Side-chain preferences of a minibinder against a Cytophagales PIN domain nuclease

A surface that mixes greasy side chains with lysines, arginines and tyrosines sets a binder two tasks at once: to cover nonpolar carbon, and to leave charged and polar groups with either water or a partner. The target here, the PIN domain nuclease of a toxin-antitoxin system from Cytophagales, presented such a surface, mostly on helices. Every structure and outcome below came from computation, and no affinity was measured.

Target sequence: MPLLLDTHALLWFIGGDNQLSAQARKLIEDPSNRVMVSTISLVEMTIKIKLNKLSLKKPLNEIYRDIRSAFIEVLPISPSHLIEYQNVPLYAEHRDPFDRLIIATAVVEKPEVISLDPKFQYYKDLVDIRW

Starting binder sequence: SEKEKRAKPRELFKLPKQDIEDTRDDAKKVLAMLKKILKAAAGDGELSFDLEFMISFVQMGIALFNVMIKITEKQIAAQ

Predicted structure:
Amino acid sequence: MPLLLDTHALLWFIGGDNQLSAQARKLIEDPSNRVMVSTISLVEMTIKIKLNKLSLKKPLNEIYRDIRSAFIEVLPISPSHLIEYQNVPLYAEHRDPFDRLIIATAVVEKPEVISLDPKFQYYKDLVDIRW
Amino acid sequence: SEKEKRAKPRELFKLPKQDIEDTRDDAKKVLAMLKKILKAAAGDGELSFDLEFMISFVQMGIALFNVMIKITEKQIAAQ
Repeated sequence: MPLLLDTHALLWFIGGDNQLSAQARKLIEDPSNRVMVSTISLVEMTIKIKLNKLSLKKPLNEIYRDIRSAFIEVLPISPSHLIEYQNVPLYAEHRDPFDRLIIATAVVEKPEVISLDPKFQYYKDLVDIRW
Repeated sequence: SEKEKRAKPRELFKLPKQDIEDTRDDAKKVLAMLKKILKAAAGDGELSFDLEFMISFVQMGIALFNVMIKITEKQIAAQ
């Protein structure tokens, strides 16, 4: 089944962090699943790490290499994703542009979204969310 | 239900636009920082490649945020 990781799920998986649930880890590690992360998550990581808004246990270049070694597909951002971004509902409580583009990507690609973020539940009628 | 209603007022769209603009400004700061480091790293091929890779992601991010800002501006104008 196709899985789309949010930025934190990706980082917790790569870092061996137990904040990733046992169910999420089992799904990501199952070789029959197609595991994906959006390019927008890599953009987010690069910006936030260089601004000290996100902490990593290893250098960013090692994380990029680990993503490839884990057979996690990096999805490019497509015109379809940007078209769908126009239709993502706006909620006063959720305005994060990285997350909203991840939601748009999930509407187009129709994966299971792997996320702990309770604000993703606002979009439960649009996308399937697993943890 | 009331929870599923989209935000209608112009001020609600202004906040997401501001959030994207703030994110783009952050990305521009990071881009300037990375370019300075790249210039200072001349002659270190591995470091230069890693920095150019990061620069590419940040430049793509800025371009994407500009598109997302235009989308949001059109949404504000349609109200």

The 79-residue minibinder met the target with its second and third helices. Each mutant carried a single swap and was compared with the working design, meaning the best version up to that point.

The Glu4Gln form of the binder was predicted to grip the target about as tightly as the starting sequence. This position lay in helix 1, and neither the acid nor the amide made lasting contact with the target, which probably explains why the charge mattered so little. The swap was not kept.

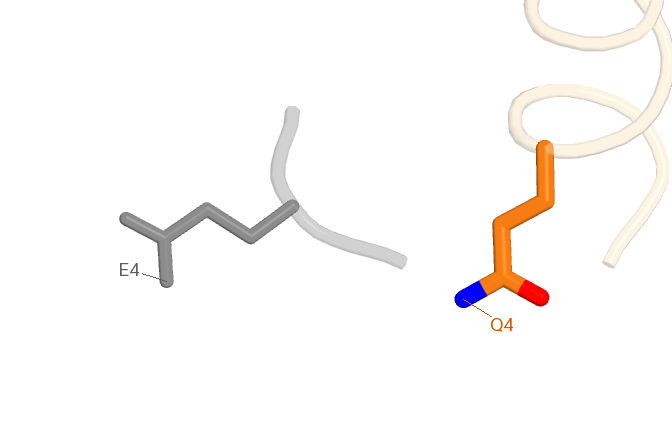
Glu4Gln, with the old binder laid onto the new pose, the old side chain gray and the new one orange; target residues, blue in these close-ups, are too distant to appear here. Each close-up shows one of several predicted models, with close polar atoms joined by dashes; the discussion ignores those that don't recur across predictions.

With Gln75Leu, the binder was expected to bind far less tightly. Gln75, near the end of helix 3, had formed a hydrogen bond to the backbone of target Gln86, something a leucine side chain cannot do. Losing that anchor was a plausible cause, but the mutant could not be placed reliably on the target, so its contacts were unknown. Gln75 stayed.

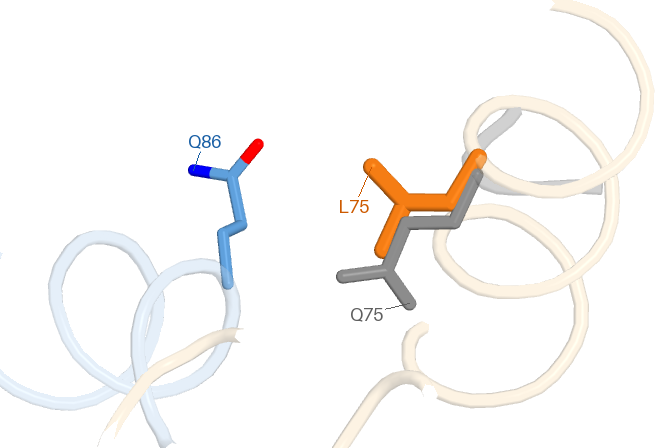
Gln75Leu beside target Gln86, with the mutant laid onto the earlier design's pose.

Once Ile37Asp was engineered into the binder, the target was predicted to find it a far tighter partner. Ile37 in helix 2 had no consistent partner on the target, whereas aspartate formed a salt bridge with target Lys50. Elsewhere, binder Asp50 gained a salt bridge to target Arg65, binder Glu46 settled against the same arginine, and binder Met54 exchanged target Thr46 for Asn61. Pairing the lysine's charge was the likeliest source of the gain, perhaps helped by these adjustments. This mutant became the working design.

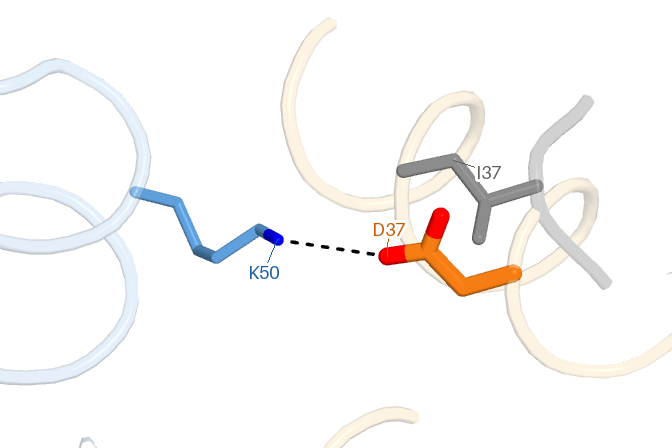
Ile37Asp shown with target Lys50.

In the model, Leu64Ile appeared to leave the binder no better or worse at binding the target. Both isomers rested against target Ile77 and Leu82 from helix 3, and binder Val67 picked up contact with that leucine. The patch seemed to accept either branching pattern, and Leu64 was retained.

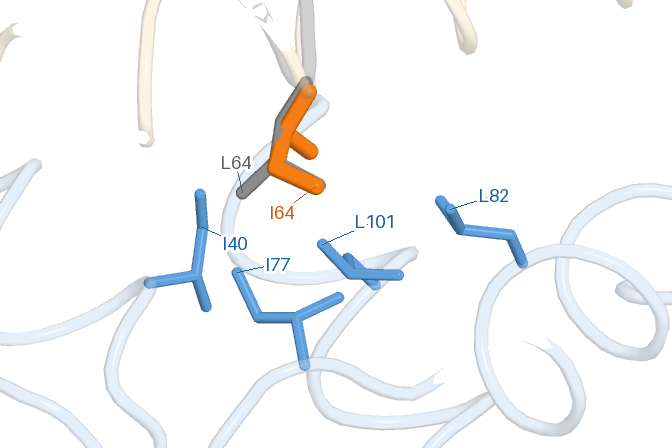
Leu64Ile among target Ile40, Ile77, Leu82 and Leu101.

When the binder took on Val30Trp, its predicted engagement with the target was severely impaired. Val30 in helix 2 had nestled among target Ile47, Lys50 and Leu51. No trustworthy arrangement emerged for the mutant, but an indole ring was probably too large for a space that suited valine. The swap was dropped.

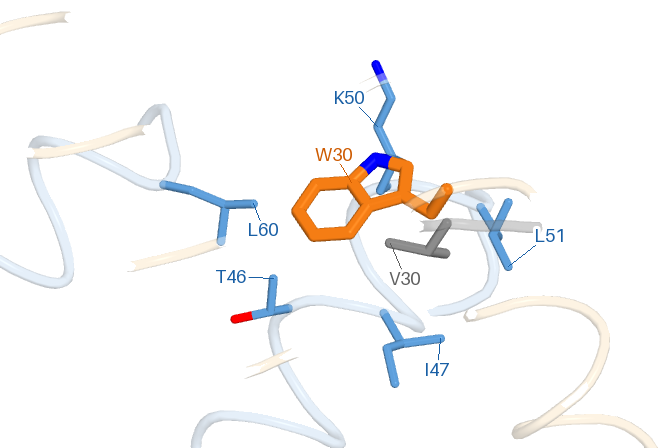
Val30Trp with target Thr46, Ile47, Lys50, Leu51 and Leu60.

The Ala27Lys form was computed to grip the target far less tightly. Ala27, one turn earlier in helix 2, had set its methyl group against target Ile47. The mutant's position on the target was too uncertain to interpret, although a long, charged side chain would be expected to fit poorly against this close nonpolar surface. Alanine was kept.

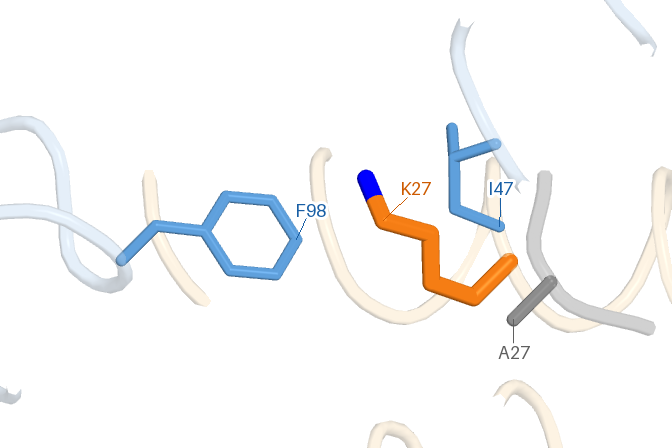
Ala27Lys near target Ile47 and Phe98.

With Glu46Asp, the binder was expected to bind about as tightly as before. Glu46 in helix 3 had lain against target Arg65 and formed a salt bridge with it, while the shorter aspartate only grazed it. Binder Asp19 meanwhile gained contact with target Arg95. The Glu46 bridge thus seemed dispensable, possibly because binder Asp50 also paired with Arg65. The working design stood.

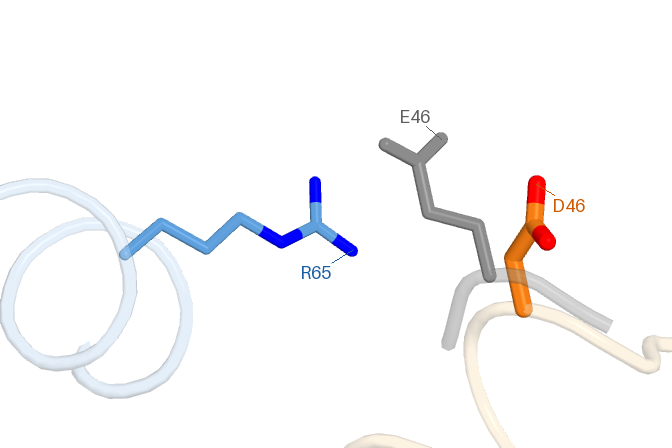
Glu46Asp beside target Arg65.

With Ala27Leu built in, the target was predicted to find the binder a much looser partner. Leucine reached target Val43 as well as Ile47, but helix 3 lost ground: binder Val58 left target Thr46, and binder Phe65 left target Val43 and Ile47 while gaining Pro97. Since both a charged and a greasy replacement fared badly, size was the likely constraint at position 27, and alanine again stayed.

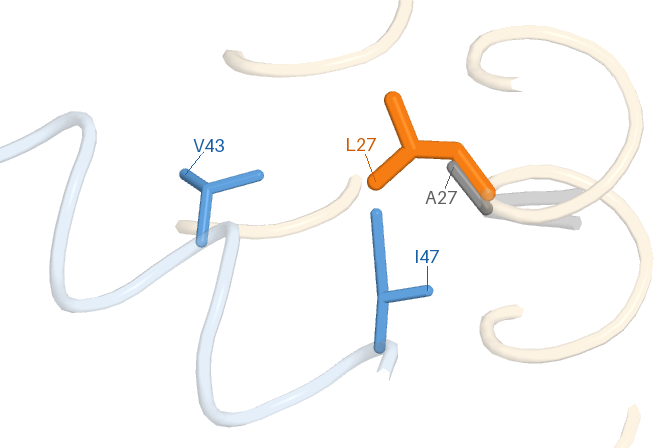
Ala27Leu with target Val43 and Ile47.

In the model, Phe49Tyr appeared to make the binder neither better nor worse at binding. Phe49 in helix 3 had only brushed target Arg68, and tyrosine held no persistent contact. The added hydroxyl apparently had little to do at this margin of the interface, and it was not carried forward.

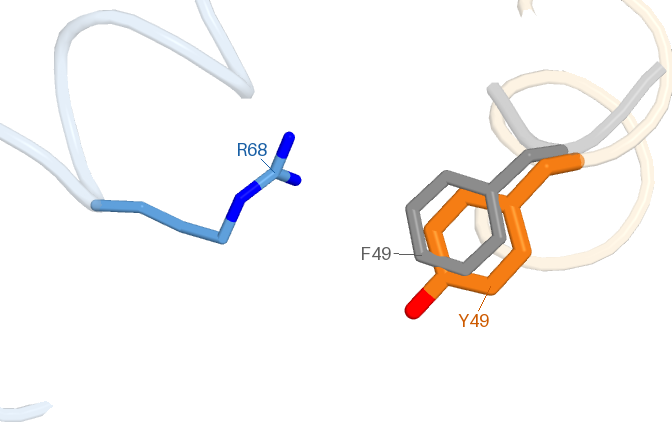
Phe49Tyr near target Arg68.

When the binder took on Asp26Tyr, its modelled engagement was impaired. Asp26 in helix 2 had touched target Leu51 and formed a salt bridge with target Lys53; tyrosine kept only the leucine contact. The binder also shifted, bringing its Pro9 against target Tyr91 and Tyr122 and its Arg10 into a backbone-to-backbone hydrogen bond with target Ala92. Binder Phe13, Ile20 and Glu46 lost their packing with target Leu90, Pro97 and Arg65, respectively. The missing charge, the added bulk or both may have been responsible, and the swap was discarded.

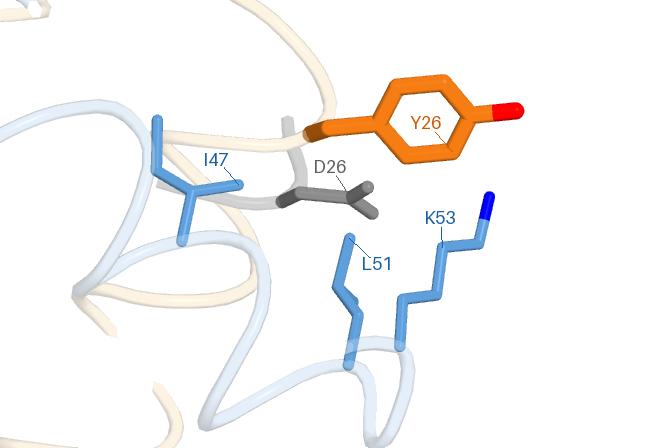
Asp26Tyr with target Ile47, Leu51 and Lys53.

The Asp26Glu form was predicted to hold the target about as tightly as the working design. Glutamate preserved both the contact with target Leu51 and the bridge to Lys53, although binder Phe65 slipped off target Ile47 and binder Ile71 off target Tyr85. Set beside the tyrosine result, this suggested that an acid of either length suited the position. Asp26 remained.

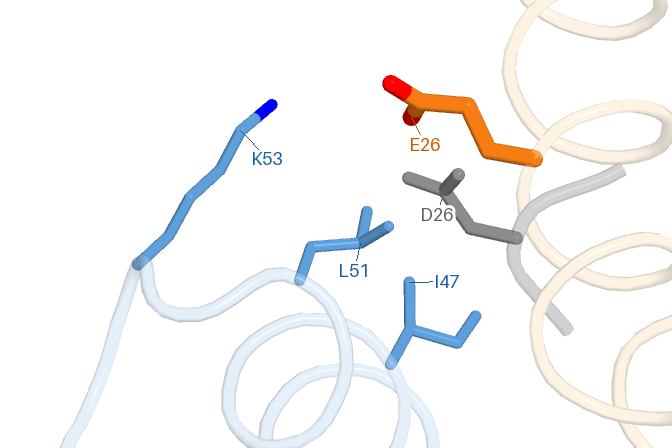
Asp26Glu with target Ile47, Leu51 and Lys53.

With Phe53Leu, the binder was expected to bind with much the same strength. The Phe53 ring in helix 3 had leaned on target Tyr64, whereas leucine found no regular partner. Binder Met54 moved from target Asn61 back to Thr46, and target Arg65 lost its packing with binder Glu46 and its bridge to binder Asp50. The contacts did not explain why these losses cost so little. Phe53 was left in place.

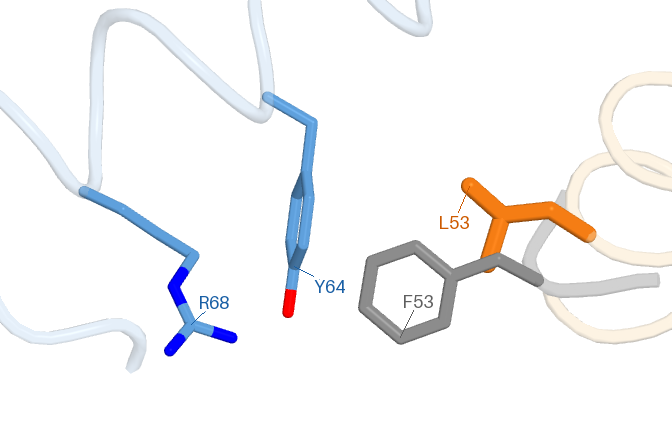
Phe53Leu near target Tyr64 and Arg68.

After Val67Phe was introduced, the target was predicted to find the binder an essentially unchanged partner. Valine in helix 3 had scarcely reached target Leu82, and phenylalanine lay against it. Binder Asp19 gained contact with target Arg95, but binder Phe13, Leu15 and Phe65 parted from target Leu90, Arg95 and Ile47, respectively. Gains and losses may have cancelled, and the swap was not adopted.

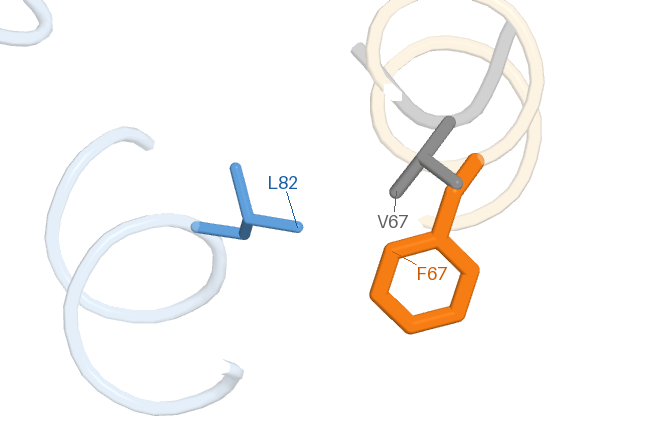
Val67Phe beside target Leu82.

In the model, Ile71Arg appeared to leave the binder worse at binding the target. Ile71 in helix 3 had covered target Tyr85 and Gln86. Arginine kept the glutamine contact and added a hydrogen bond to it, but gave up the tyrosine, and binder Glu46 and Asp50 lost their salt bridges to target Arg65. New contacts from binder Ile20, Met54 and Phe57 to target Tyr85, Thr46 and Val43 apparently did not compensate. Isoleucine was kept.

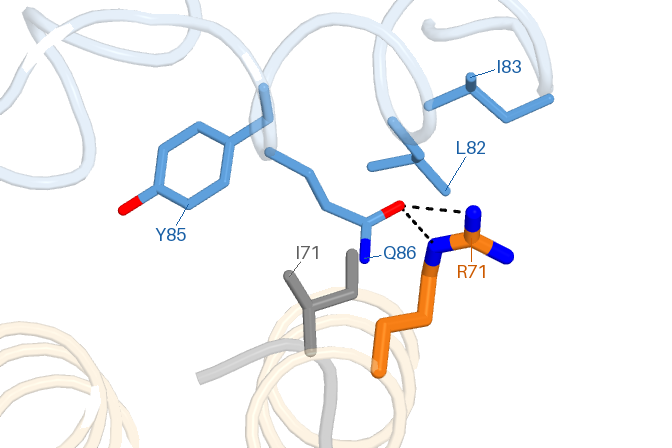
Ile71Arg with target Leu82, Ile83, Tyr85 and Gln86.

When the binder took on Pro16His, its predicted engagement was enhanced. Proline, early in helix 2, had simply rested against target Leu90 and Arg95. Histidine fitted against target Leu90, Pro97 and Arg100 and formed hydrogen bonds to Tyr85, Arg100 and the backbone of Arg95. Binder Asp19 also gained packing with target Arg95, while binder Glu46 lost its packing with target Arg65. An imidazole ring can both donate and accept hydrogen bonds, which probably suited this partly polar recess. His16 joined Asp37 in the working design.

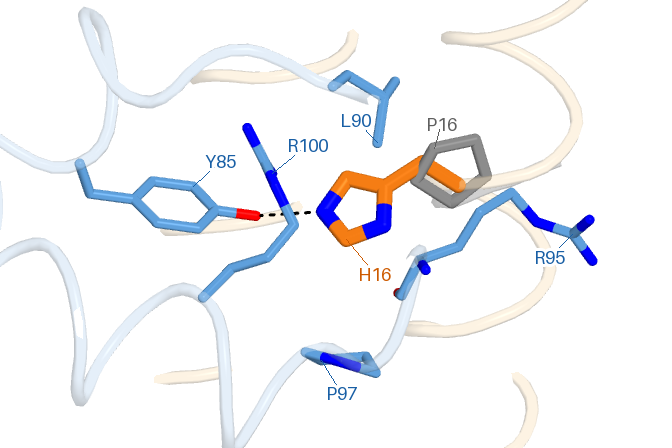
Pro16His among target Tyr85, Leu90, Arg95, Pro97 and Arg100.

The Phe57Asn form was computed to grip the target more tightly. Phe57 in helix 3 had touched target Thr39, Leu42 and Tyr64, and asparagine replaced all this with a hydrogen bond to Tyr64. Binder Glu46 and Asp50 closed against target Arg65 and binder Leu47 met target Asn61, though binder Phe65 lost target Ile47. The smaller amide may have both satisfied the tyrosine and let the start of helix 3 sit closer. The swap was carried forward.

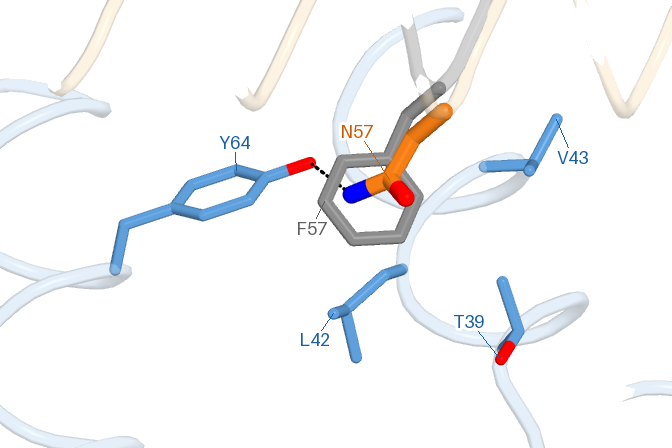
Phe57Asn with target Thr39, Leu42, Val43 and Tyr64.

With Phe13Tyr, the binder was expected to bind about as tightly as the working design. Either ring, at the start of helix 2, lay against target Leu90, and the hydroxyl added no new interaction. Phenylalanine was retained.

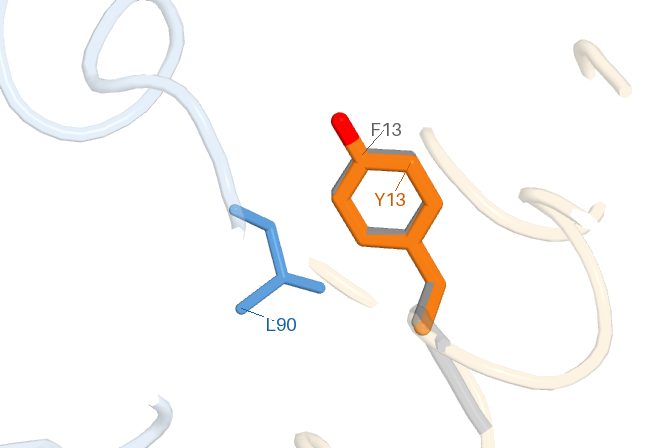
Phe13Tyr beside target Leu90.

The best design overall was Pro16His/Ile37Asp/Phe57Asn. Its interface was modelled with confidence, and its predicted binding ranked far above that of the starting sequence.

Final binder sequence: SEKEKRAKPRELFKLHKQDIEDTRDDAKKVLAMLKKDLKAAAGDGELSFDLEFMISNVQMGIALFNVMIKITEKQIAAQ

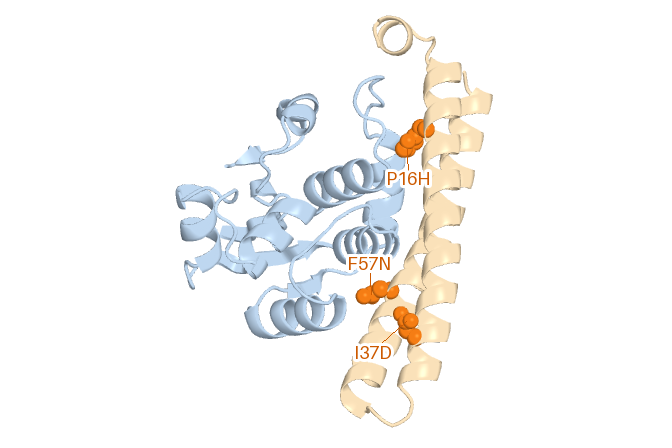
The whole final complex, with the target pale blue, the binder pale orange and the side chains of Pro16His/Ile37Asp/Phe57Asn as orange spheres.

Taken together, the predictions favored a closely fitted nonpolar core with polar side chains wherever the target offered a partner. On binder helix 2, that meant aspartate at 37 for target Lys50, either acid at 26 for target Lys53, and histidine at 16 for the recess around target Tyr85, Arg95 and Arg100. Small nonpolar residues, binder Ala27 and Val30, were preferred over target Ile47. On helix 3, the predictions favored asparagine at 57 for target Tyr64, isoleucine at 71 over target Tyr85, and glutamine at 75 for the backbone of target Gln86. Binder Phe65 and Met68 contributed to the core and binder Asp19 paired with target Arg95, though none of these was varied.

Binder positions 4, 13, 46, 49, 53, 64 and 67 tolerated the swaps tried without a predicted gain. The predictions weighed most heavily against larger side chains at 27 or 30 and leucine in place of the amide at 75, and also against tyrosine at 26 and arginine at 71.